# A minibinder against a fungal protein tyrosine phosphatase, step by step

The surface covered by this binder, on a protein tyrosine phosphatase from Mycosphaerellales, combined the target's N-terminal helix with neighbouring helices and loops. It offered aromatic and aliphatic side chains, with charged groups among them. The binder was a helical protein of 66 residues. All structures and binding effects described here came from computation rather than measurement.

Target sequence: MARFWEFAQLSDSFKGMSWFDRVPKMSEKLYIGGLSALYKEPDPLKDGGVTHVLSALDFDVRDSKQLKDYQHLTISVDDDPNEDLLSHFPQTNAFIDAGLQNGGGVFVHCAMGVSRSATFVCAYLMWKHKISSESALKWLREGRKRATPNAGFMEQLAVYDAMLHAEDQSTRDAILQKWKKSRKGSSKL

Starting binder: MSRKEEFDAFIEGFEEVKSTGDVDLLEEVLRQVNPAHKEFYGFFILDVILDQLTEESKDRLDEALQ

Structure prediction before any mutation:
């Protein structure tokens, strides 16, 4: 009868689960969460001073009325370990960084705010603050305990860490291309 | 039905509940969505509109999420 409402009772353990969380320990207004945050009343994005929204979804929401007042970037990706998020990090990092300027606020979301959005936020923190993937995830989880990139995305964050330590763009490109080739069924299993 | 069409149909039903309290459309949509997506829609309803629902409406939507 009340199977979903059993989740609601277990939600006392989920009451700390939010759909719109601030990345802690920074003055800039960087937020992470799920798609439902766009539909809440009162509007947490307006209250948080959000000006830019990054959507990481397997379907297109660009025409949503909820997004008409924001600068919006959509990355079409599934929550699948084999999806390529890594190739998007330069674009998503630039979008987040630009959106945080001049008192702006950035909301990075996927469906549930667990895997895809957490990956893009971690990539930004790594690039911006010159920290490891493990440190970035630990930092993010202080504000959103549910942030958990899937195993393939954790691998991609580790590859990105290596790219960020590369001496030049040529080496960085080589690291990226090597990773892309290993995904296409290299003999290493 | 595409994932976008599915989500758009869900939002249409969700908005009808917000404006009129009528759950008929949302209930119908939830019975038709991909079963793998029902957990997401359930959490969406819980997060945004659960406190606006009568107990009868909660029971109907819970059954549709089974």
């Amino acid at each position: 009868m009340a199977r979903f409402w059993e989740f609601a009772q277990l939600s006392d353990s989920f009451k700390g689960m939010s759909w719109f969380d601030r990345v802690p320990k920074m003055s800039e207004k960087l937020y992470i969460g799920g798609l439902s945050a766009l539909y809440k009343e009162p509007d947490p994005l307006k209250d948080g001073g959000v000006t830019h929204v990054l959507s990481a979804l397997d379907f297109d929401v660009r025409d949503s009325k909820q997004l008409k007042d924001y600068q919006h970037l959509t990355i079409s990706v599934d929550d699948d370990p084999n999806e390529d998020l890594l190739s998007h990090f330069p674009q998503t990092n630039a979008f987040i960084d630009a959106g945080l300027q001049n008192g702006g606020g950035v909301f990075v979301h996927c469906a549930m705010g667990v895997s895809r959005s957490a990956t893009f936020v971690c990539a930004y923190l790594m690039w911006k603050h010159k920290i490891s993937s493990e440190s970035a995830l630990k930092w993010l989880r202080e504000g959103r305990k549910r942030a958990t990139p899937n195993a393939g995305f954790m691998e991609q964050l580790a590859v990105y860490d290596a790219m960020l330590h590369a001496e030049d763009q040529s080496t960085r490109d080589a690291i990226l291309q090597k990773w892309k080739k290993s995904r296409k069924g290299s003999s290493k299993l | 039905m595409s994932r976008k069409e599915e989500f758009d149909a869900f939002i249409e039903g969700f908005e009808e509940v917000k404006s009129t309290g009528d759950v008929d459309l949302l209930e119908e949509v939830l019975r038709q969505v991909n079963p793998a997506h029902k957990e997401f829609y359930g959490f969406f309803i819980l997060d945004v509109i659960l406190d606006q629902l009568t107990e009868e409406s909660k029971d109907r939507l819970d059954e549709a999420l089974q």

In the starting model, binder helix 1 lay against the target's Leu35, Tyr39 and Phe59. Helix 3 reached the target's Trp19, Ser36, Lys40 and Met112, and helix 4 met its Phe4 and Trp5. Each step changed the best design so far, called the reference, and was compared with it.

## Step 1

The binder changes were lysine 18 to arginine, leucine 46 to histidine and aspartate 59 to proline. Lys18 had formed a salt bridge with target Glu41, Leu46 had grazed target Ala8, and Asp59 had lacked a steady partner.

Predicted affinity was lower, and the starting design remained the reference. Arg18 kept the bridge and hydrogen-bonded to the backbone of target Tyr39, while His46 met target Ser11. However, the binder shifted, and helix 4 lost its hydrogen bonds to the target's Phe4 and Trp5. Proline lacks a backbone NH and may have distorted that helix.

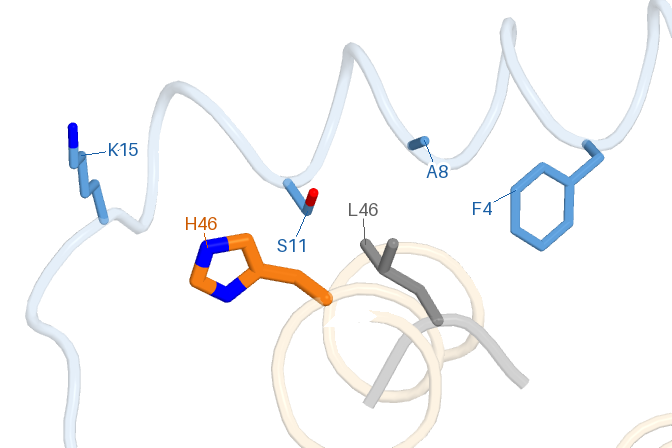
Leucine 46 to histidine near target Phe4, Ala8, Ser11 and Lys15, with the old side chain gray, the new one orange and target residues blue. Each close-up shows one of several predicted models, with close polar atoms joined by dashes; the text counts only contacts that most of the models share.

## Step 2

Binder phenylalanine 7 to aspartate was paired with lysine 58 to methionine. Phe7, in helix 1, had rested on the target's Leu35, Tyr39 and Phe59, and Lys58, in helix 4, on its Trp5.

The result was a large predicted loss. Met58 preserved the old contacts, but Asp7 kept only target Phe59 and sat near the like charge of target Asp58, whose salt bridge to binder Arg3 disappeared. Placing a carboxylate on a hydrophobic patch beside another acid was the likelier cause.

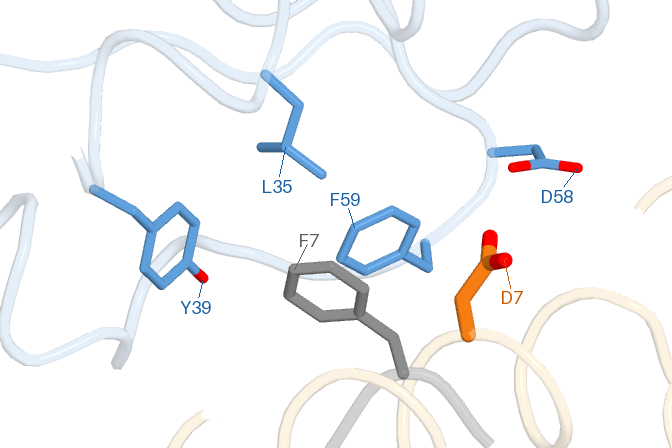
Phenylalanine 7 to aspartate, with target Leu35, Tyr39, Asp58 and Phe59.

## Step 3

Next came binder phenylalanine 44 to tyrosine and lysine 58 to arginine. Phe44, in helix 3, had lain against target Ser36 and Tyr39. Lys58 had leaned on target Trp5 and bonded to it through the backbone.

Predicted affinity was much lower. Tyr44 kept the same neighbours, while Arg58 retained the hydrogen bond but lost the packing. The added hydroxyl may have been costly to bury, though these modest contact differences did not explain so large a drop.

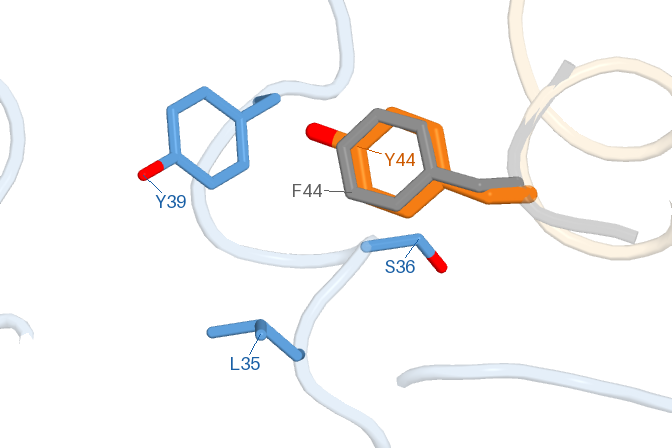
Phenylalanine 44 to tyrosine beside target Leu35, Ser36 and Tyr39.

## Step 4

This step changed binder lysine 4 to phenylalanine and aspartate 62 to isoleucine. Lys4 had hydrogen-bonded to the backbone of target Asp60. Asp62 had done likewise with target Phe4 while touching Trp5.

A large predicted loss followed. Phe4 of the binder merely rested on target Asp60, and Ile62 on target Arg3 and Trp5. Both hydrogen bonds were gone, as was the one from binder Lys58. Nonpolar contact probably could not compensate for leaving backbone groups unpaired.

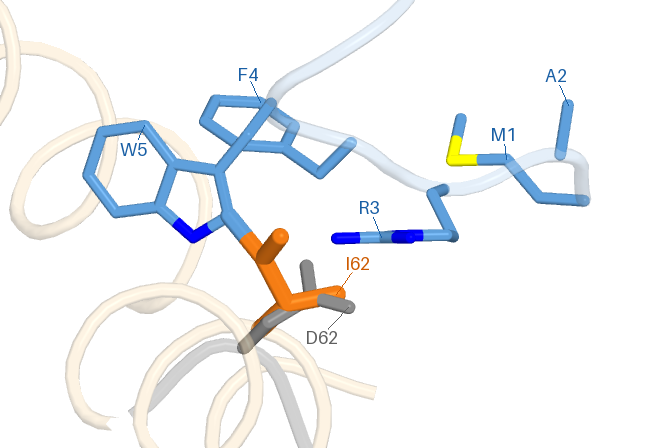
Aspartate 62 to isoleucine, with the target's Met1 through Trp5.

## Step 5

Binder phenylalanine 7 to aspartate was combined with phenylalanine 14 to methionine. Both rings had touched target Tyr39, and Phe7 had also covered target Leu35 and Phe59.

Predicted affinity was far lower, and the model could not place the binder reliably. No new contacts could be read, but the change shared with step 2 cast suspicion on Asp7.

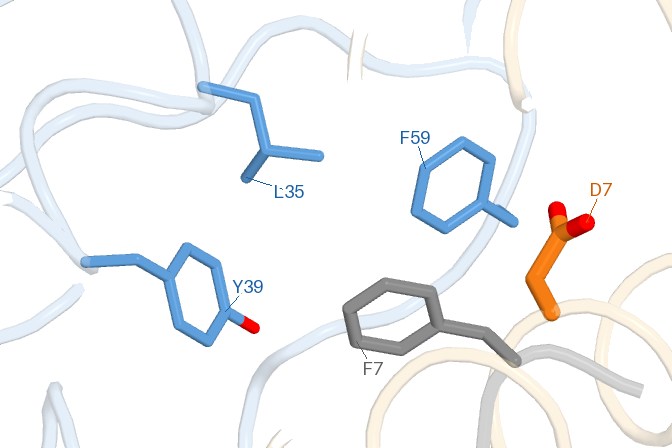
Phenylalanine 7 to aspartate, shown with target Leu35, Tyr39 and Phe59.

## Step 6

The binder received arginine 3 to lysine, phenylalanine 44 to tyrosine and leucine 46 to glutamine. On the target, Arg3 had engaged Asp58 and Phe59, Phe44 had met Ser36 and Tyr39, and Leu46 had brushed Ala8.

Together they produced a large predicted loss, with no dependable binding geometry. Tyr44 was a suspect, as in step 3, although the shorter, less flat lysine might also have suited target Phe59 poorly.

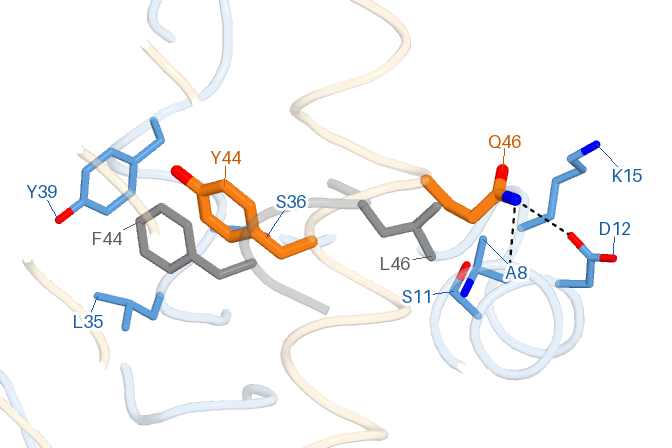
Leucine 46 to glutamine and phenylalanine 44 to tyrosine, with target Ala8, Ser11, Leu35, Ser36 and Tyr39 among those drawn.

## Step 7

Both changes fell in binder helix 3: phenylalanine 43 to leucine and aspartate 47 to tyrosine. Phe43 had touched target Trp19 and Met112. Asp47 had lain against target Trp19, hydrogen-bonded to Ser36 and formed a salt bridge with Lys40.

Predicted affinity was higher, and this design became the reference. Leu43 kept its neighbours and added target Phe4 and Phe14. Tyr47 gave up the salt bridge and the Ser36 bond, but still packed against target Trp19, Ser36 and Lys40 and kept a backbone hydrogen bond to Lys40. Better hydrophobic fit plausibly outweighed the polar losses, though neither change was tested alone.

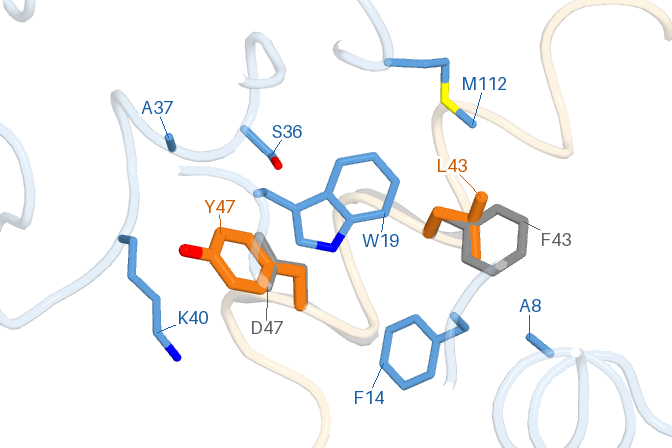
Aspartate 47 to tyrosine and phenylalanine 43 to leucine, with target Phe14, Trp19, Ser36, Lys40 and Met112 among those drawn.

## Step 8

Binder phenylalanine 7 to leucine accompanied phenylalanine 40 to glutamine. Phe7 had covered the target's Leu35, Tyr39, Phe59 and Val61, and Phe40 its Leu35, Ala111 and Met112.

The predicted loss was large, and the binder's position became uncertain. Removing both rings around target Leu35 probably stripped away central hydrophobic packing.

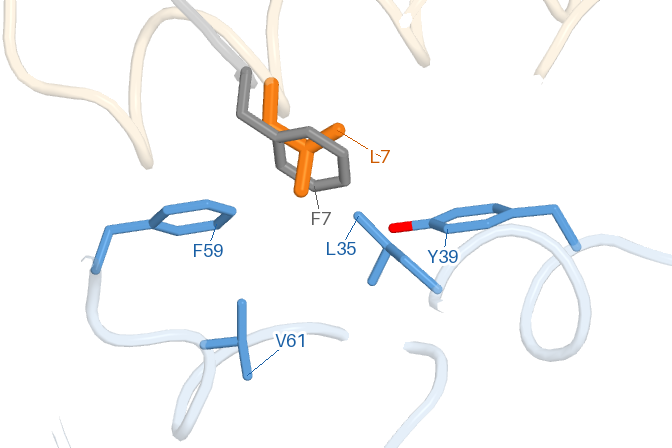
Phenylalanine 7 to leucine, with target Leu35, Tyr39, Phe59 and Val61.

## Step 9

The changes were binder phenylalanine 14 to leucine and leucine 61 to asparagine. Phe14 had rested on target Tyr39, while Leu61, in helix 4, had only skimmed target Trp5.

This pair gave lower predicted affinity. Neither new residue held a steady contact, the binder moved, and its Ile45 and Leu46 left target Trp5. Asparagine, polar and a poor helix former, may have unsettled the packing around that tryptophan.

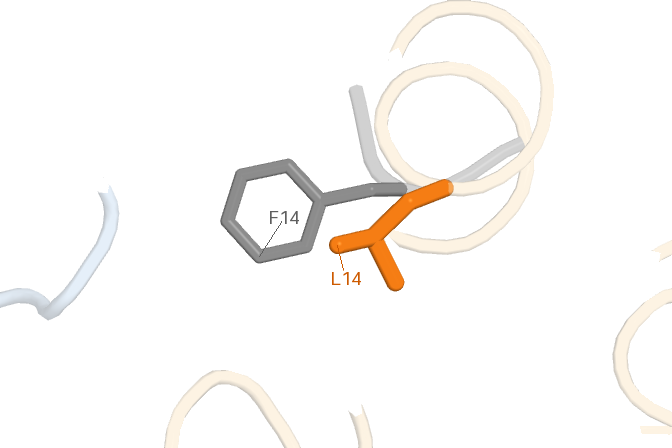
Phenylalanine 14 to leucine, with the old binder laid onto the new pose and no target residue near enough to draw.

## Step 10

Binder arginine 3 to leucine was tried with valine 48 to leucine. Arg3 had lain on target Phe59, and Val48 on target Tyr39.

Predicted affinity fell sharply, and no trustworthy complex emerged. Losing the positive charge near target Asp58, or crowding target Tyr39 with a longer side chain, could each have contributed.

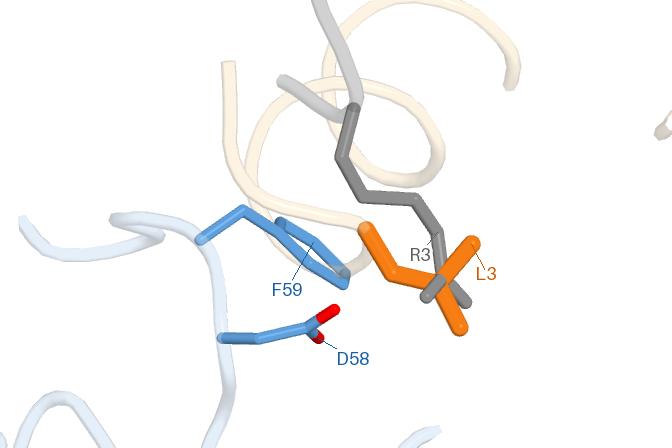
Arginine 3 to leucine near target Asp58 and Phe59, with the variant laid onto the earlier design's pose.

## Step 11

Here binder glutamate 28 to alanine, in helix 2, joined serine 57 to aspartate, in helix 4. Neither original residue had a lasting target contact.

Predicted affinity was essentially unchanged, so the reference stayed. The replacements also remained clear of the target, which likely explained the tolerance, although binder Leu46 and Lys58 lost contacts elsewhere.

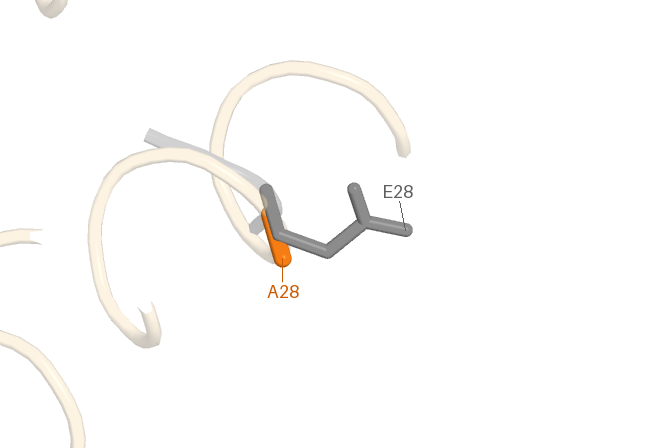
Glutamate 28 to alanine, with no target residue close enough to draw.

## Step 12

This step took binder phenylalanine 7 to tyrosine and leucine 46 to glutamine. Phe7 had covered target Leu35, Tyr39, Phe59 and Val61, and Leu46 had by now reached target Trp5, Gln9 and Phe14.

There was no clear predicted gain or loss, and neither change was kept. Tyr7 hydrogen-bonded to target Tyr39 and retained the other packing, while Gln46 touched only target Trp5. Position 7 apparently accepted a hydroxyl when the ring remained, although opposing effects could have cancelled.

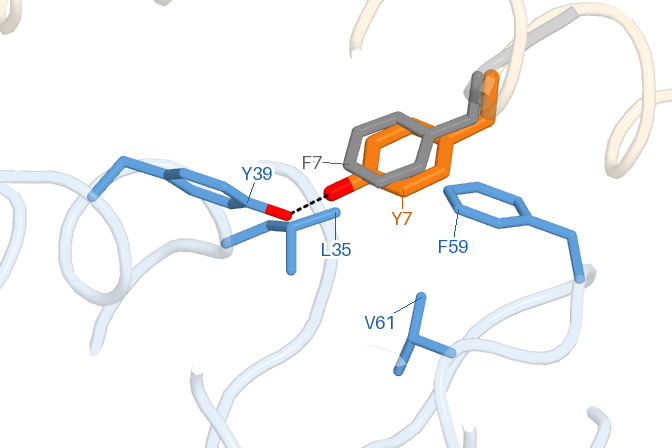
Phenylalanine 7 to tyrosine among target Leu35, Tyr39, Phe59 and Val61.

## Step 13

The binder changes were arginine 3 to leucine, lysine 4 to arginine and leucine 50 to lysine. These residues had contacted the target's Phe59, Asp60 backbone and Trp5, respectively.

A large predicted loss resulted. Leu3 still touched target Phe59, and Arg4 kept the backbone bond while adding a salt bridge to target Asp63. Lys50 left target Trp5 and scarcely reached Gln9. The contacts offered no clear explanation, but replacing binder Arg3 had also accompanied the losses in steps 6 and 10.

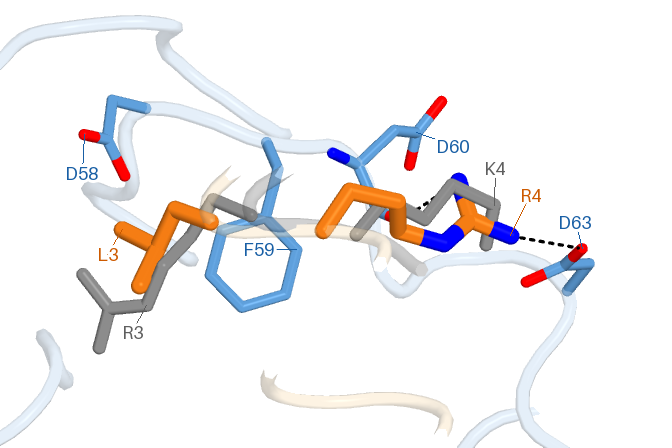
Lysine 4 to arginine and arginine 3 to leucine, with target Asp58, Phe59, Asp60 and Asp63.

## Step 14

Binder glutamate 39 to leucine was paired with leucine 50 to glycine. Glu39, in helix 3, had just brushed target Phe4. Leu50, in the following loop, had rested on target Trp5.

The pair brought a predicted gain and became the reference. Leu39 packed against target Phe4 and Phe14, plausibly suiting those rings better than a carboxylate. Gly50 made no steady contact, but binder Lys58 now packed on target Trp5. Leucine at 50 thus seemed dispensable, though the credit could not be divided.

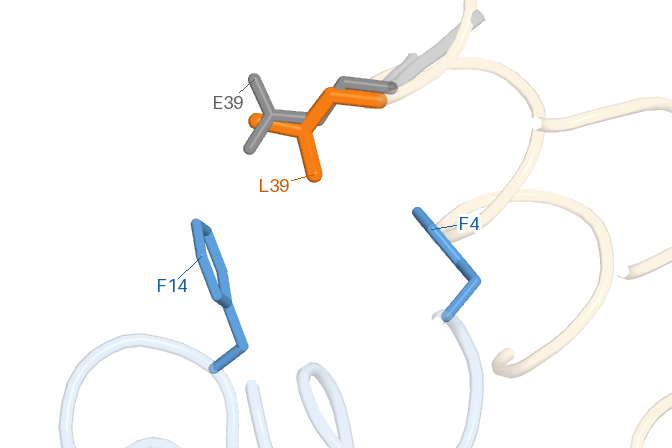
Glutamate 39 to leucine beside target Phe4 and Phe14.

## Step 15

Next were binder phenylalanine 14 to leucine, leucine 46 to methionine and leucine 53 to isoleucine. Leu46 had touched target Trp5, whereas Phe14 and the loop residue Leu53 had no steady target partner in this reference.

Predicted affinity was higher, and all three changes were carried forward. Met46 reached both target Trp5 and Ala8, perhaps helped by its flexible, unbranched chain. Leu14 and Ile53 stayed off the target. Elsewhere, binder Lys18 bonded to the backbone of target Tyr39, and binder Phe44 met target Leu35. Leu14 was evidently acceptable here, hinting that the loss in step 9 came from Asn61 or from the different background.

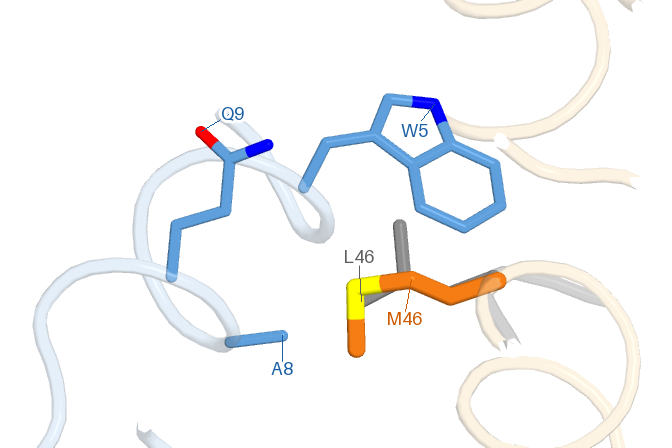
Leucine 46 to methionine near target Trp5, Ala8 and Gln9.

## Step 16

Binder glycine 42 to serine was combined with phenylalanine 44 to tyrosine. Gly42 had lightly touched target Phe4 and Trp5, and Phe44 had packed against target Leu35, Ser36 and Tyr39.

Predicted affinity was much lower. Ser42 met target Phe4 and Tyr44 kept its neighbours, but binder Phe40 lost target Leu35, and Leu43 lost target Phe4 and Met112. The added atoms may have pushed helix 3 out of its close fit.

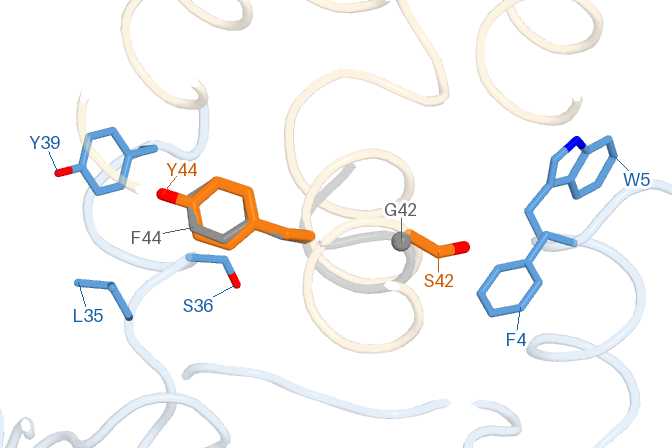
Phenylalanine 44 to tyrosine and glycine 42 to serine, with target Phe4, Trp5, Leu35, Ser36 and Tyr39.

## What the predictions favored

The best design came from step 15 and combined the changes of steps 7, 14 and 15. Its modelled interface was confident, and its predicted affinity was far higher than at the start.

Final binder: MSRKEEFDAFIEGLEEVKSTGDVDLLEEVLRQVNPAHKLFYGLFIMYVIGDQITEESKDRLDEALQ

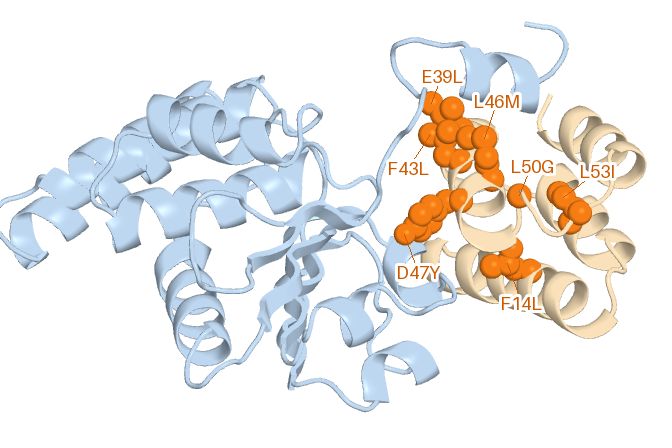
The whole final complex, with the target pale blue, the binder pale orange and side chains that differ from the start as orange spheres.

The predictions favored a hydrophobic binder face. Around target Leu35, Tyr39 and Met112, that meant an aromatic ring at binder position 7 and phenylalanines at 40 and 44. They favored leucines at 39 and 43 against target Phe4 and Phe14, methionine at 46 by target Trp5 and Ala8, and tyrosine at 47 against target Trp19 and Lys40. These preferences were inferred from changes made in groups.

At the edges, the models favored keeping binder Arg3 on target Phe59, along with the hydrogen bonds that binder Lys4, Lys58 and Asp62 made to the target. Binder positions 28 and 57 tolerated substitution.

The predictions argued against aspartate at binder position 7, tyrosine at 44 and replacing Arg3, each of which accompanied a large predicted loss whenever tried. More tentatively, they disfavored proline within helix 4 and trading hydrogen bonds to the target's backbone for nonpolar contact.